# Side-chain changes in a minibinder for cob(I)yrinic acid a,c-diamide adenosyltransferase

The starting design is an 86-residue minibinder that lays two helices against its target, cob(I)yrinic acid a,c-diamide adenosyltransferase.

Target sequence: MTDITLDQALVVLDAARTKADETGVPSTISVLDAGARTVATVRQDGAPLISVDSSLAKARTAVFFQSPTAALVPAVQPGAPLYTLGDATAEQLTFLAGGRPIVDAQGNVIGAVGSGGGTPDQDDVIAQAAAGALNL

Starting design: SEDDLDLSPNEYQFNLARFIMAFLKYLEKKYGYDGEGYASEEAREEAKKEMYEFNKILRKIHKEYKKNGDKITLSDMKKAFAPHVQ

Structure prediction before any mutation:
């Protein structure tokens, strides 16, 4: 399938940075291609160091599951189907809001974006603005 | 068969996620799971049994994957998950 290009990833990152500035939340934003490989990462000045790993893990989770990570949160709660999932995965994943697939006009997932640094809701708003930035 | 070749780590993760999402859709269709609840208390009880069994398969698959040096085939994954993703 088609992977997000670097030029497209830079547009995504610029939109994420703009939204993060608007919310007052210094953030790290990670963009992966459709194969879950890093295309680009931006760490804003003042973003917490943990946001580097969390932004990447959220983007990985979004591209592997082809879903916003916010949509997966109910499934990993106590008593839910995936509560014990952490013991069964080979890679670092994060089931917190802030990860979103990047989708082209044909509905194909061409990559994903993850944002860390704020509350889960703030991170999701940033990731949503980023994922929608290409006007595909 | 391509299914008998060892998966790369990313291929393993993509396939694992695919089986997990299929199971969530199965629970939605069979038991009315909507992320917060089920169609009935009986549905909740039956789904809980299936979740327990599915999670045992996930743990078994991951254990085999790690035991074999981060290697597993799609054929082995399909065999393991077949009872729960019909």
């Amino acid at each position: 399938m088609t992977d997000i290009t670097l030029d497209q990833a830079l547009v995504v990152l610029d939109a994420a940075r703009t939204k993060a500035d608007e919310t007052g939340v210094p953030s790290t934003i990670s963009v992966l291609d459709a194969g879950a490989r890093t295309v680009a990462t931006v760490r804003q000045d003042g973003a917490p160091l943990i946001s580097v790993d969390s932004s990447l893990a959220k983007a990985r989770t979004a591209v592997f599951f082809q879903s916003p990570t916010a949509a997966l949160v109910p499934a990993v709660q106590p008593g839910a189907p995936l509560y014990t999932l952490g013991d069964a995965t080979a890679e670092q994943l994060t089931f917190l809001a802030g990860g979103r697939p990047i989708v082209d006009a044909q509905g194909n997932v061409i990559g994903a974006v993850g944002s860390g640094g704020g509350t889960p809701d703030q991170d999701d708003v940033i990731a949503q603005a980023a994922a929608g930035a290409l006007n595909l | 068969s391509e299914d008998d070749l060892d998966l790369s780590p990313n291929e393993y993760q993509f396939n694992l996620a695919r089986f997990i999402m299929a199971f969530l859709k199965y629970l939605e269709k069979k038991y009315g799971y909507d992320g917060e609840g089920y169609a009935s208390e009986e549905a909740r009880e039956e789904a809980k049994k299936e979740m327990y069994e599915f999670n045992k398969i996930l743990r078994k698959i991951h254990k085999e994957y790690k035991k074999n040096g981060d290697k597993i085939t799609l054929s082995d994954m399909k065999k393991a998950f077949a009872p729960h993703v019909q």

The binder's first helix covers the target's Gly35, Ala36, Phe64 and Phe65 and extends to Pro81 and Leu82. Its second helix follows the target from Ala80 to Ala90, and a binder loop also meets Pro81. However plausible they seem, all structures and outcomes here are computed rather than measured.

## Trial 1

Binder Asn55, in the second helix, hydrogen-bonds to the backbone of target Pro81. How does changing asparagine 55 to lysine compare with the running best?

Result: It probably matches it, and the change is not kept. Lysine rests against target Leu82 and bonds to the Tyr83 backbone, apparently trading one hydrogen bond for another.

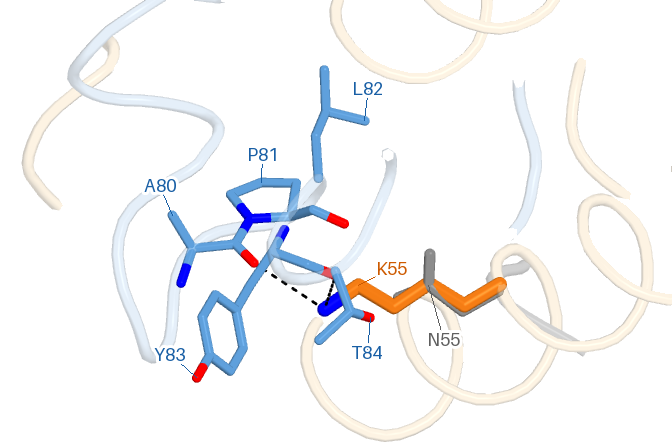
Asparagine 55 to lysine, with the old side chain gray, the new one orange and target Ala80 to Thr84 blue. Only one of the repeated predictions is pictured each time, with dashes for its possible hydrogen bonds; the discussion ignores those that don't recur across predictions.

## Trial 2

Binder Phe14, in the first helix, lies against target Gly35, Ala36 and Phe64. Does changing phenylalanine 14 to methionine enhance binding?

Result: No, predicted binding falls. Methionine misses target Ala36, and binder Asn55 loses its bond to Pro81. A flexible chain probably covers this patch less well than a flat ring.

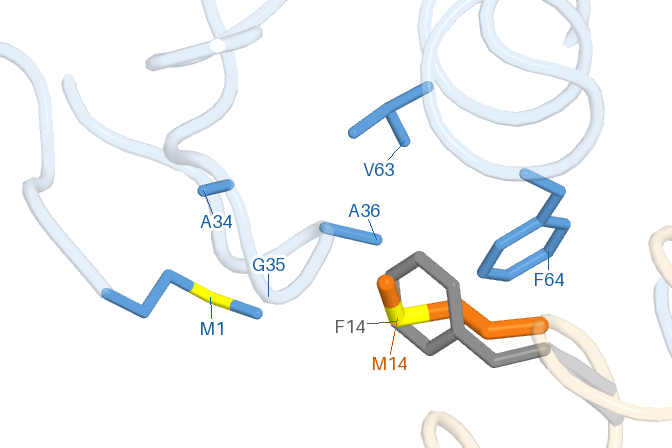
Phenylalanine 14 to methionine, near target Gly35, Ala36 and Phe64.

## Trial 3

With binder Phe14 still on target Gly35, Ala36 and Phe64, what is the expected effect of changing phenylalanine 14 to valine?

Result: Binding is expected to diminish sharply. No reliable bound arrangement emerges. Valine is likely too short to span the patch, and its branching suits helices poorly.

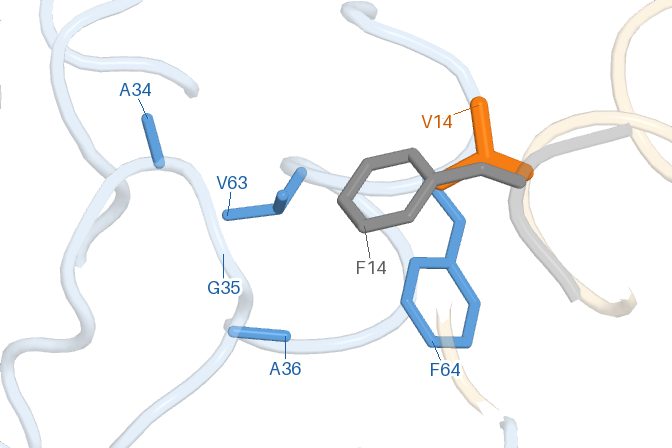
Phenylalanine 14 to valine, near target Gly35, Ala36 and Phe64.

## Trial 4

Binder Leu58, in the second helix, only grazes target Leu85 and Ala88. Does changing leucine 58 to lysine hurt or help?

Result: It is predicted to hurt badly, leaving the binder's placement uncertain. Lysine may bring charge into a sheltered, nonpolar spot or disturb the binder's own packing.

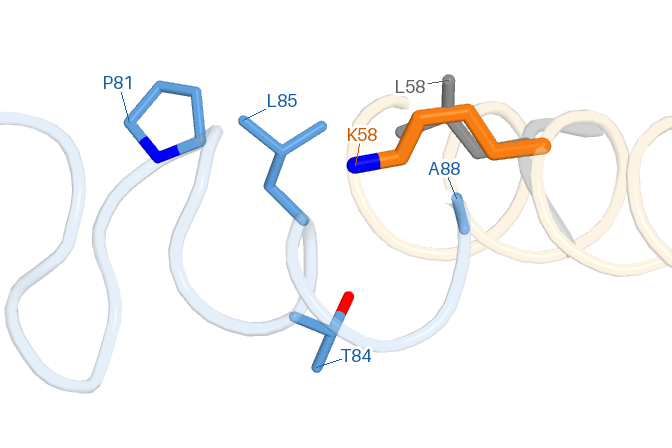
Leucine 58 to lysine, near target Leu85 and Ala88.

## Trial 5

Binder Ala17, in the first helix, nestles against target Phe64 and Phe65. What follows from changing alanine 17 to lysine?

Result: Greatly reduced predicted binding. The complex cannot be modelled with confidence, probably because a long, charged side chain has no room against the two rings.

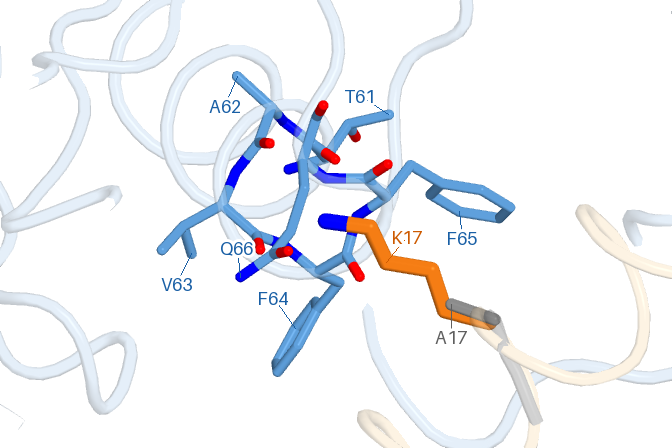
Alanine 17 to lysine, overlaid on the earlier design's pose near target Phe64 and Phe65.

## Trial 6

Binder Arg59, in the second helix, touches target Asp87. How does changing arginine 59 to lysine compare with the running best?

Result: It probably performs about equally and is not kept. Lysine only brushes target Thr84, Asp87 and Ala88, but retaining a positive charge may be enough.

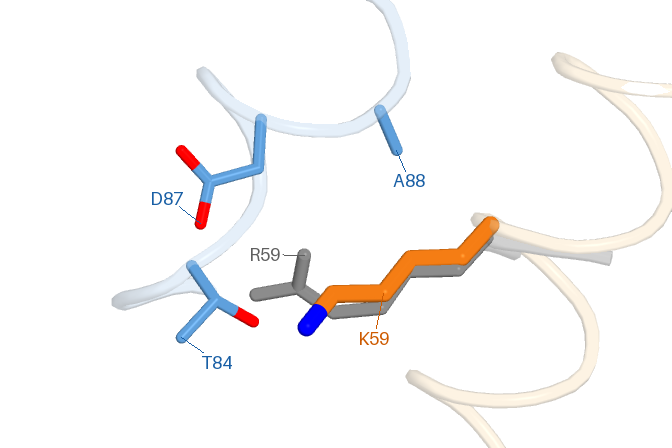
Arginine 59 to lysine, near target Thr84, Asp87 and Ala88.

## Trial 7

Binder Asn55 hydrogen-bonds to the backbone of target Pro81. Does changing asparagine 55 to valine enhance binding?

Result: No, predicted binding drops steeply, with no dependable docking. Unlike asparagine and lysine, valine has no side-chain hydrogen-bond donor, which this stretch of target backbone seems to need.

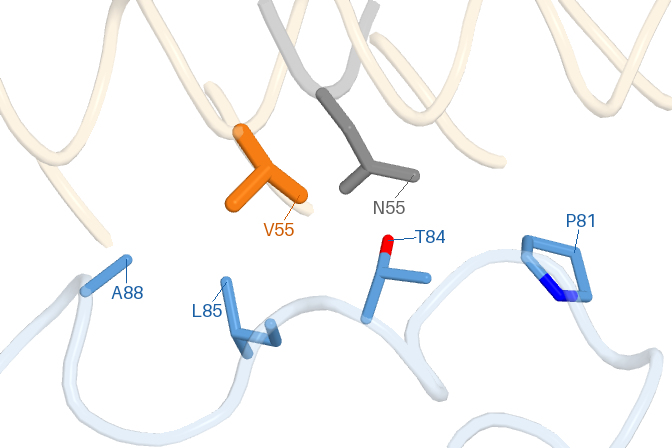
Asparagine 55 to valine, near target Pro81, Thr84 and Leu85.

## Trial 8

Binder Ile57, in the second helix, makes no consistent contact with the target. What is the expected effect of changing isoleucine 57 to alanine?

Result: It is expected to enhance binding, and this variant becomes the running best. Alanine also stays clear of the target, so contacts do not explain the gain. Its strong preference for helices may contribute.

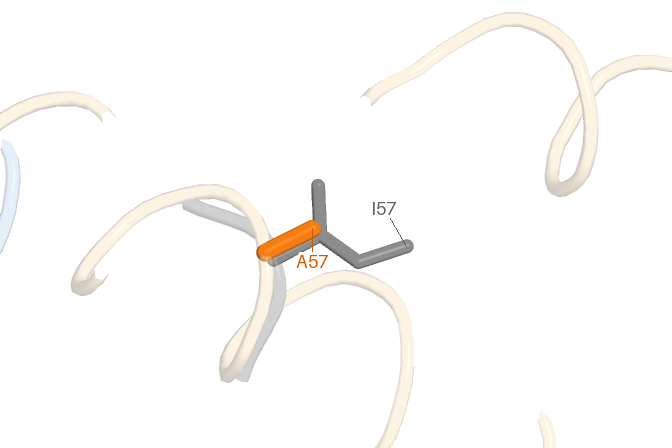
Isoleucine 57 to alanine, with no target residue close enough to draw.

## Trial 9

In the running best, binder Phe14 touches target Gly35, Ala36, Val63 and Phe64. Does changing phenylalanine 14 to methionine hurt or help in this background?

Result: It hurts predicted binding. Methionine retains only target Phe64, and binder Asn55 loses a hydrogen bond to target Thr84. The ring's breadth again appears to matter.

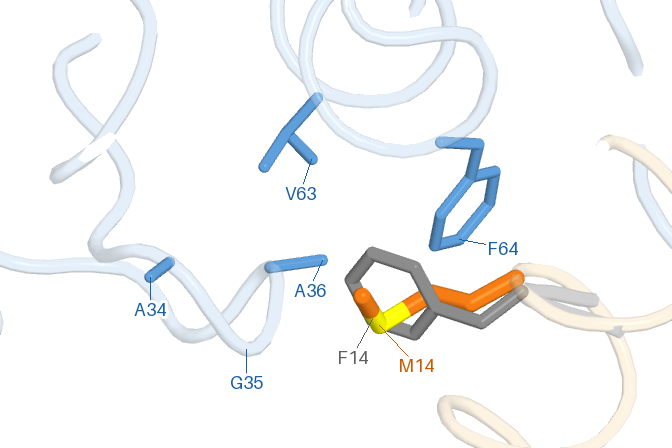
Phenylalanine 14 to methionine, near target Gly35, Ala36, Val63 and Phe64.

## Trial 10

Binder Tyr38, in a loop, lightly touches target Pro81. What is the consequence of changing tyrosine 38 to valine?

Result: Reduced predicted binding. Valine makes no lasting target contact. Since the old contact is so light, the ring may also serve to brace the binder's loop.

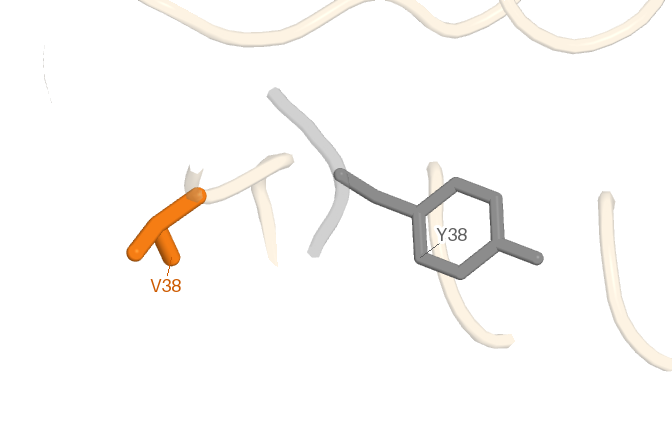
Tyrosine 38 to valine, with the old binder overlaid on the new pose and no target residue close enough to draw.

## Trial 11

Binder Tyr33, also in the loop, rests on target Pro81. How does changing tyrosine 33 to leucine compare with the running best?

Result: It probably underperforms. Leucine has no stable target contact. Binder Tyr12 picks up target Ala90, while binder Asn10 loses target Phe64. Aromatic rings pair well with proline, which may explain the decline.

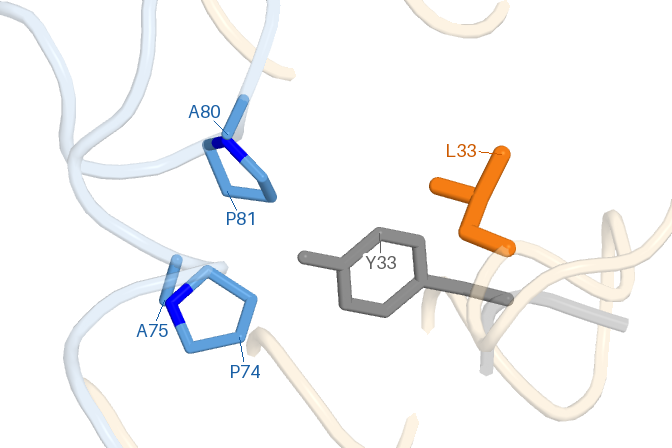
Tyrosine 33 to leucine, near target Pro74, Ala75, Ala80 and Pro81.

## Trial 12

With binder Tyr33 still against target Pro81, does changing tyrosine 33 to asparagine enhance binding?

Result: No, predicted binding is much weaker. Asparagine likewise fails to engage the target, and may fare worse than leucine because it gives up nonpolar bulk as well as the ring.

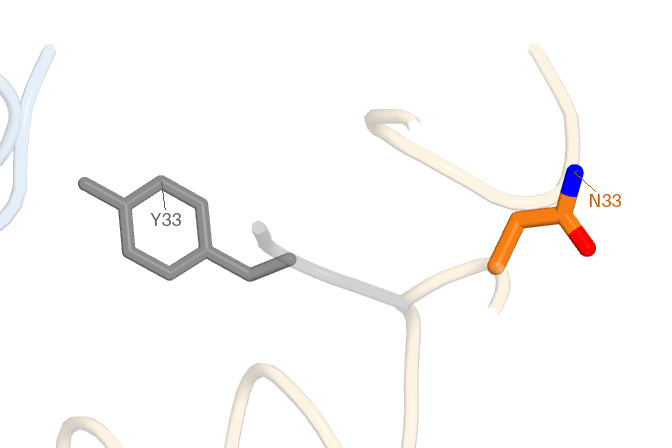
Tyrosine 33 to asparagine, with the old binder overlaid on the new pose and no target residue close enough to draw.

## Trial 13

Binder Arg59 now just skims target Thr84 and Ala88. What is the expected effect of changing arginine 59 to glutamate?

Result: It is expected to diminish binding. Glutamate grazes only target Ala88, and binder Asn10 loses target Phe64. Given that lysine is tolerated, repulsion from the target's nearby Asp87 is a plausible cause.

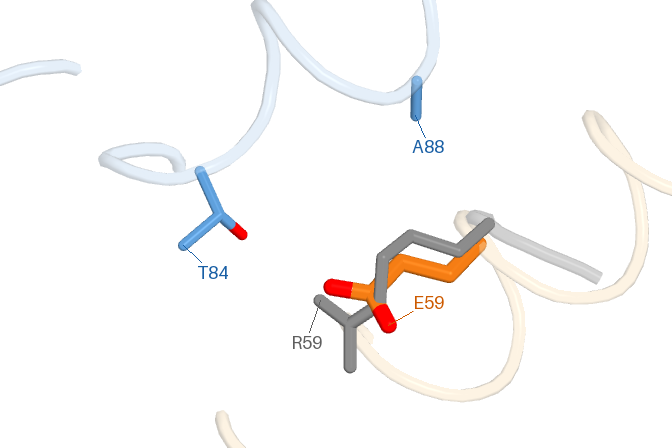
Arginine 59 to glutamate, near target Thr84 and Ala88.

## Trial 14

Binder Met51, in the second helix, sits against target Pro81. Does changing methionine 51 to glutamate hurt or help?

Result: It is predicted to help and joins Ala57 in the running best. Glutamate keeps the Pro81 contact, while binder Glu36, Phe54 and Asn55 gain contacts with target Pro74, Leu82 and Thr84, respectively. The benefit may come from a subtle reseating of the binder.

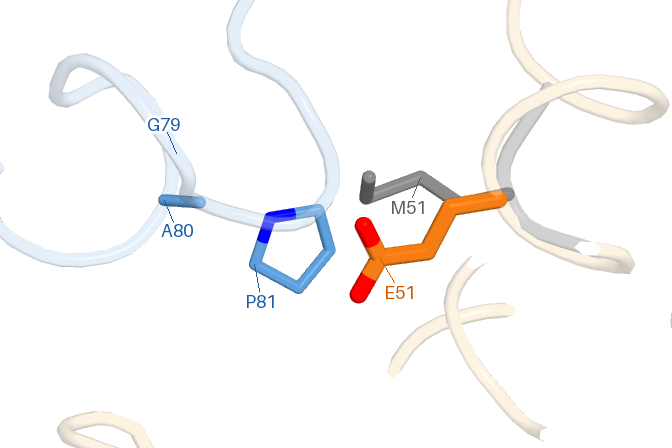
Methionine 51 to glutamate, near target Gly79, Ala80 and Pro81.

## Trial 15

Binder Asn10, in the first helix, hydrogen-bonds to the backbone of target Gly35 and touches Phe64. What follows from changing asparagine 10 to aspartate?

Result: Weaker predicted binding. Aspartate makes only glancing contact with target Gly35, Arg60 and Phe64. It lacks the amide that probably donates the hydrogen bond, and Arg60 does not appear to compensate.

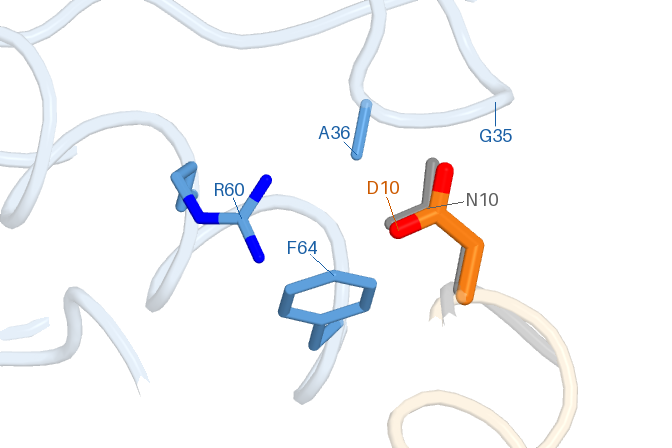
Asparagine 10 to aspartate, near target Gly35, Arg60 and Phe64.

## Trial 16

Binder His62, in the second helix, lies against target Ala88 and Thr89 and hydrogen-bonds to their backbone. How does changing histidine 62 to arginine compare with the running best?

Result: It probably outperforms it and is kept. Arginine bonds to the backbone of target Thr84 and Asp87, rests on Leu85 and forms a salt bridge with Glu91. Binder Gln13 also gains target Glu91, though binder Phe14 loses target Val63. Arginine's reach and positive charge likely suit this acidic region.

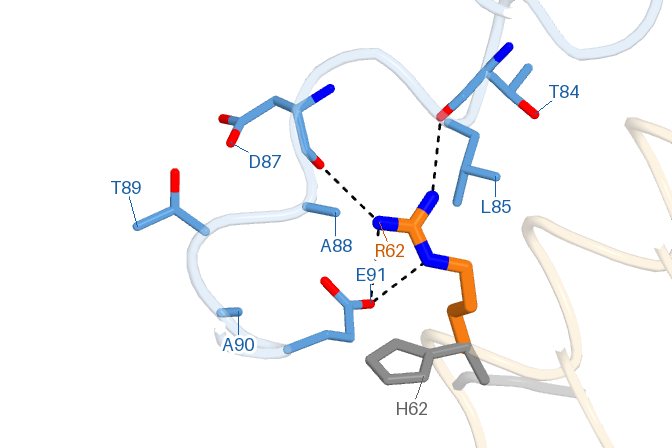
Histidine 62 to arginine, near target Thr84, Leu85, Asp87 and Glu91.

## What this target wants from a binder

The best design overall combines isoleucine 57 to alanine, methionine 51 to glutamate and histidine 62 to arginine. It is predicted to bind far better than the start, with a confidently modelled interface.

Final design: SEDDLDLSPNEYQFNLARFIMAFLKYLEKKYGYDGEGYASEEAREEAKKEEYEFNKALRKIRKEYKKNGDKITLSDMKKAFAPHVQ

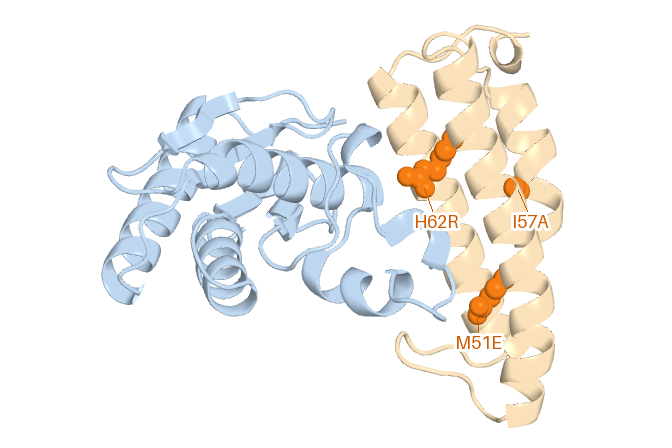
The final complex, with the target pale blue, the binder pale orange and the side chains that differ from the start as orange spheres.

The predictions favor a largely nonpolar first-helix face, with an aromatic ring at binder position 14 and a small residue at 17 against target Phe64 and Phe65. Binder Ile20, Met21 and Leu24 extend this face, though they are untested. Beside target Pro81, tyrosines are favored at binder positions 33 and 38, and glutamate at 51. Leucine suits binder position 58, near target Leu85, and alanine suits 57, away from the interface.

Among polar contacts, the predictions favor hydrogen-bond donors aimed at the target's backbone: asparagine at binder position 10, asparagine or lysine at 55, and arginine at 62, which also pairs with target Glu91. Either arginine or lysine serves at binder position 59.

The binder changes they disfavor are lysine at 17 or 58, acidic residues at 10 or 59, valine at 55, and smaller, nonaromatic side chains at 14, 33 or 38.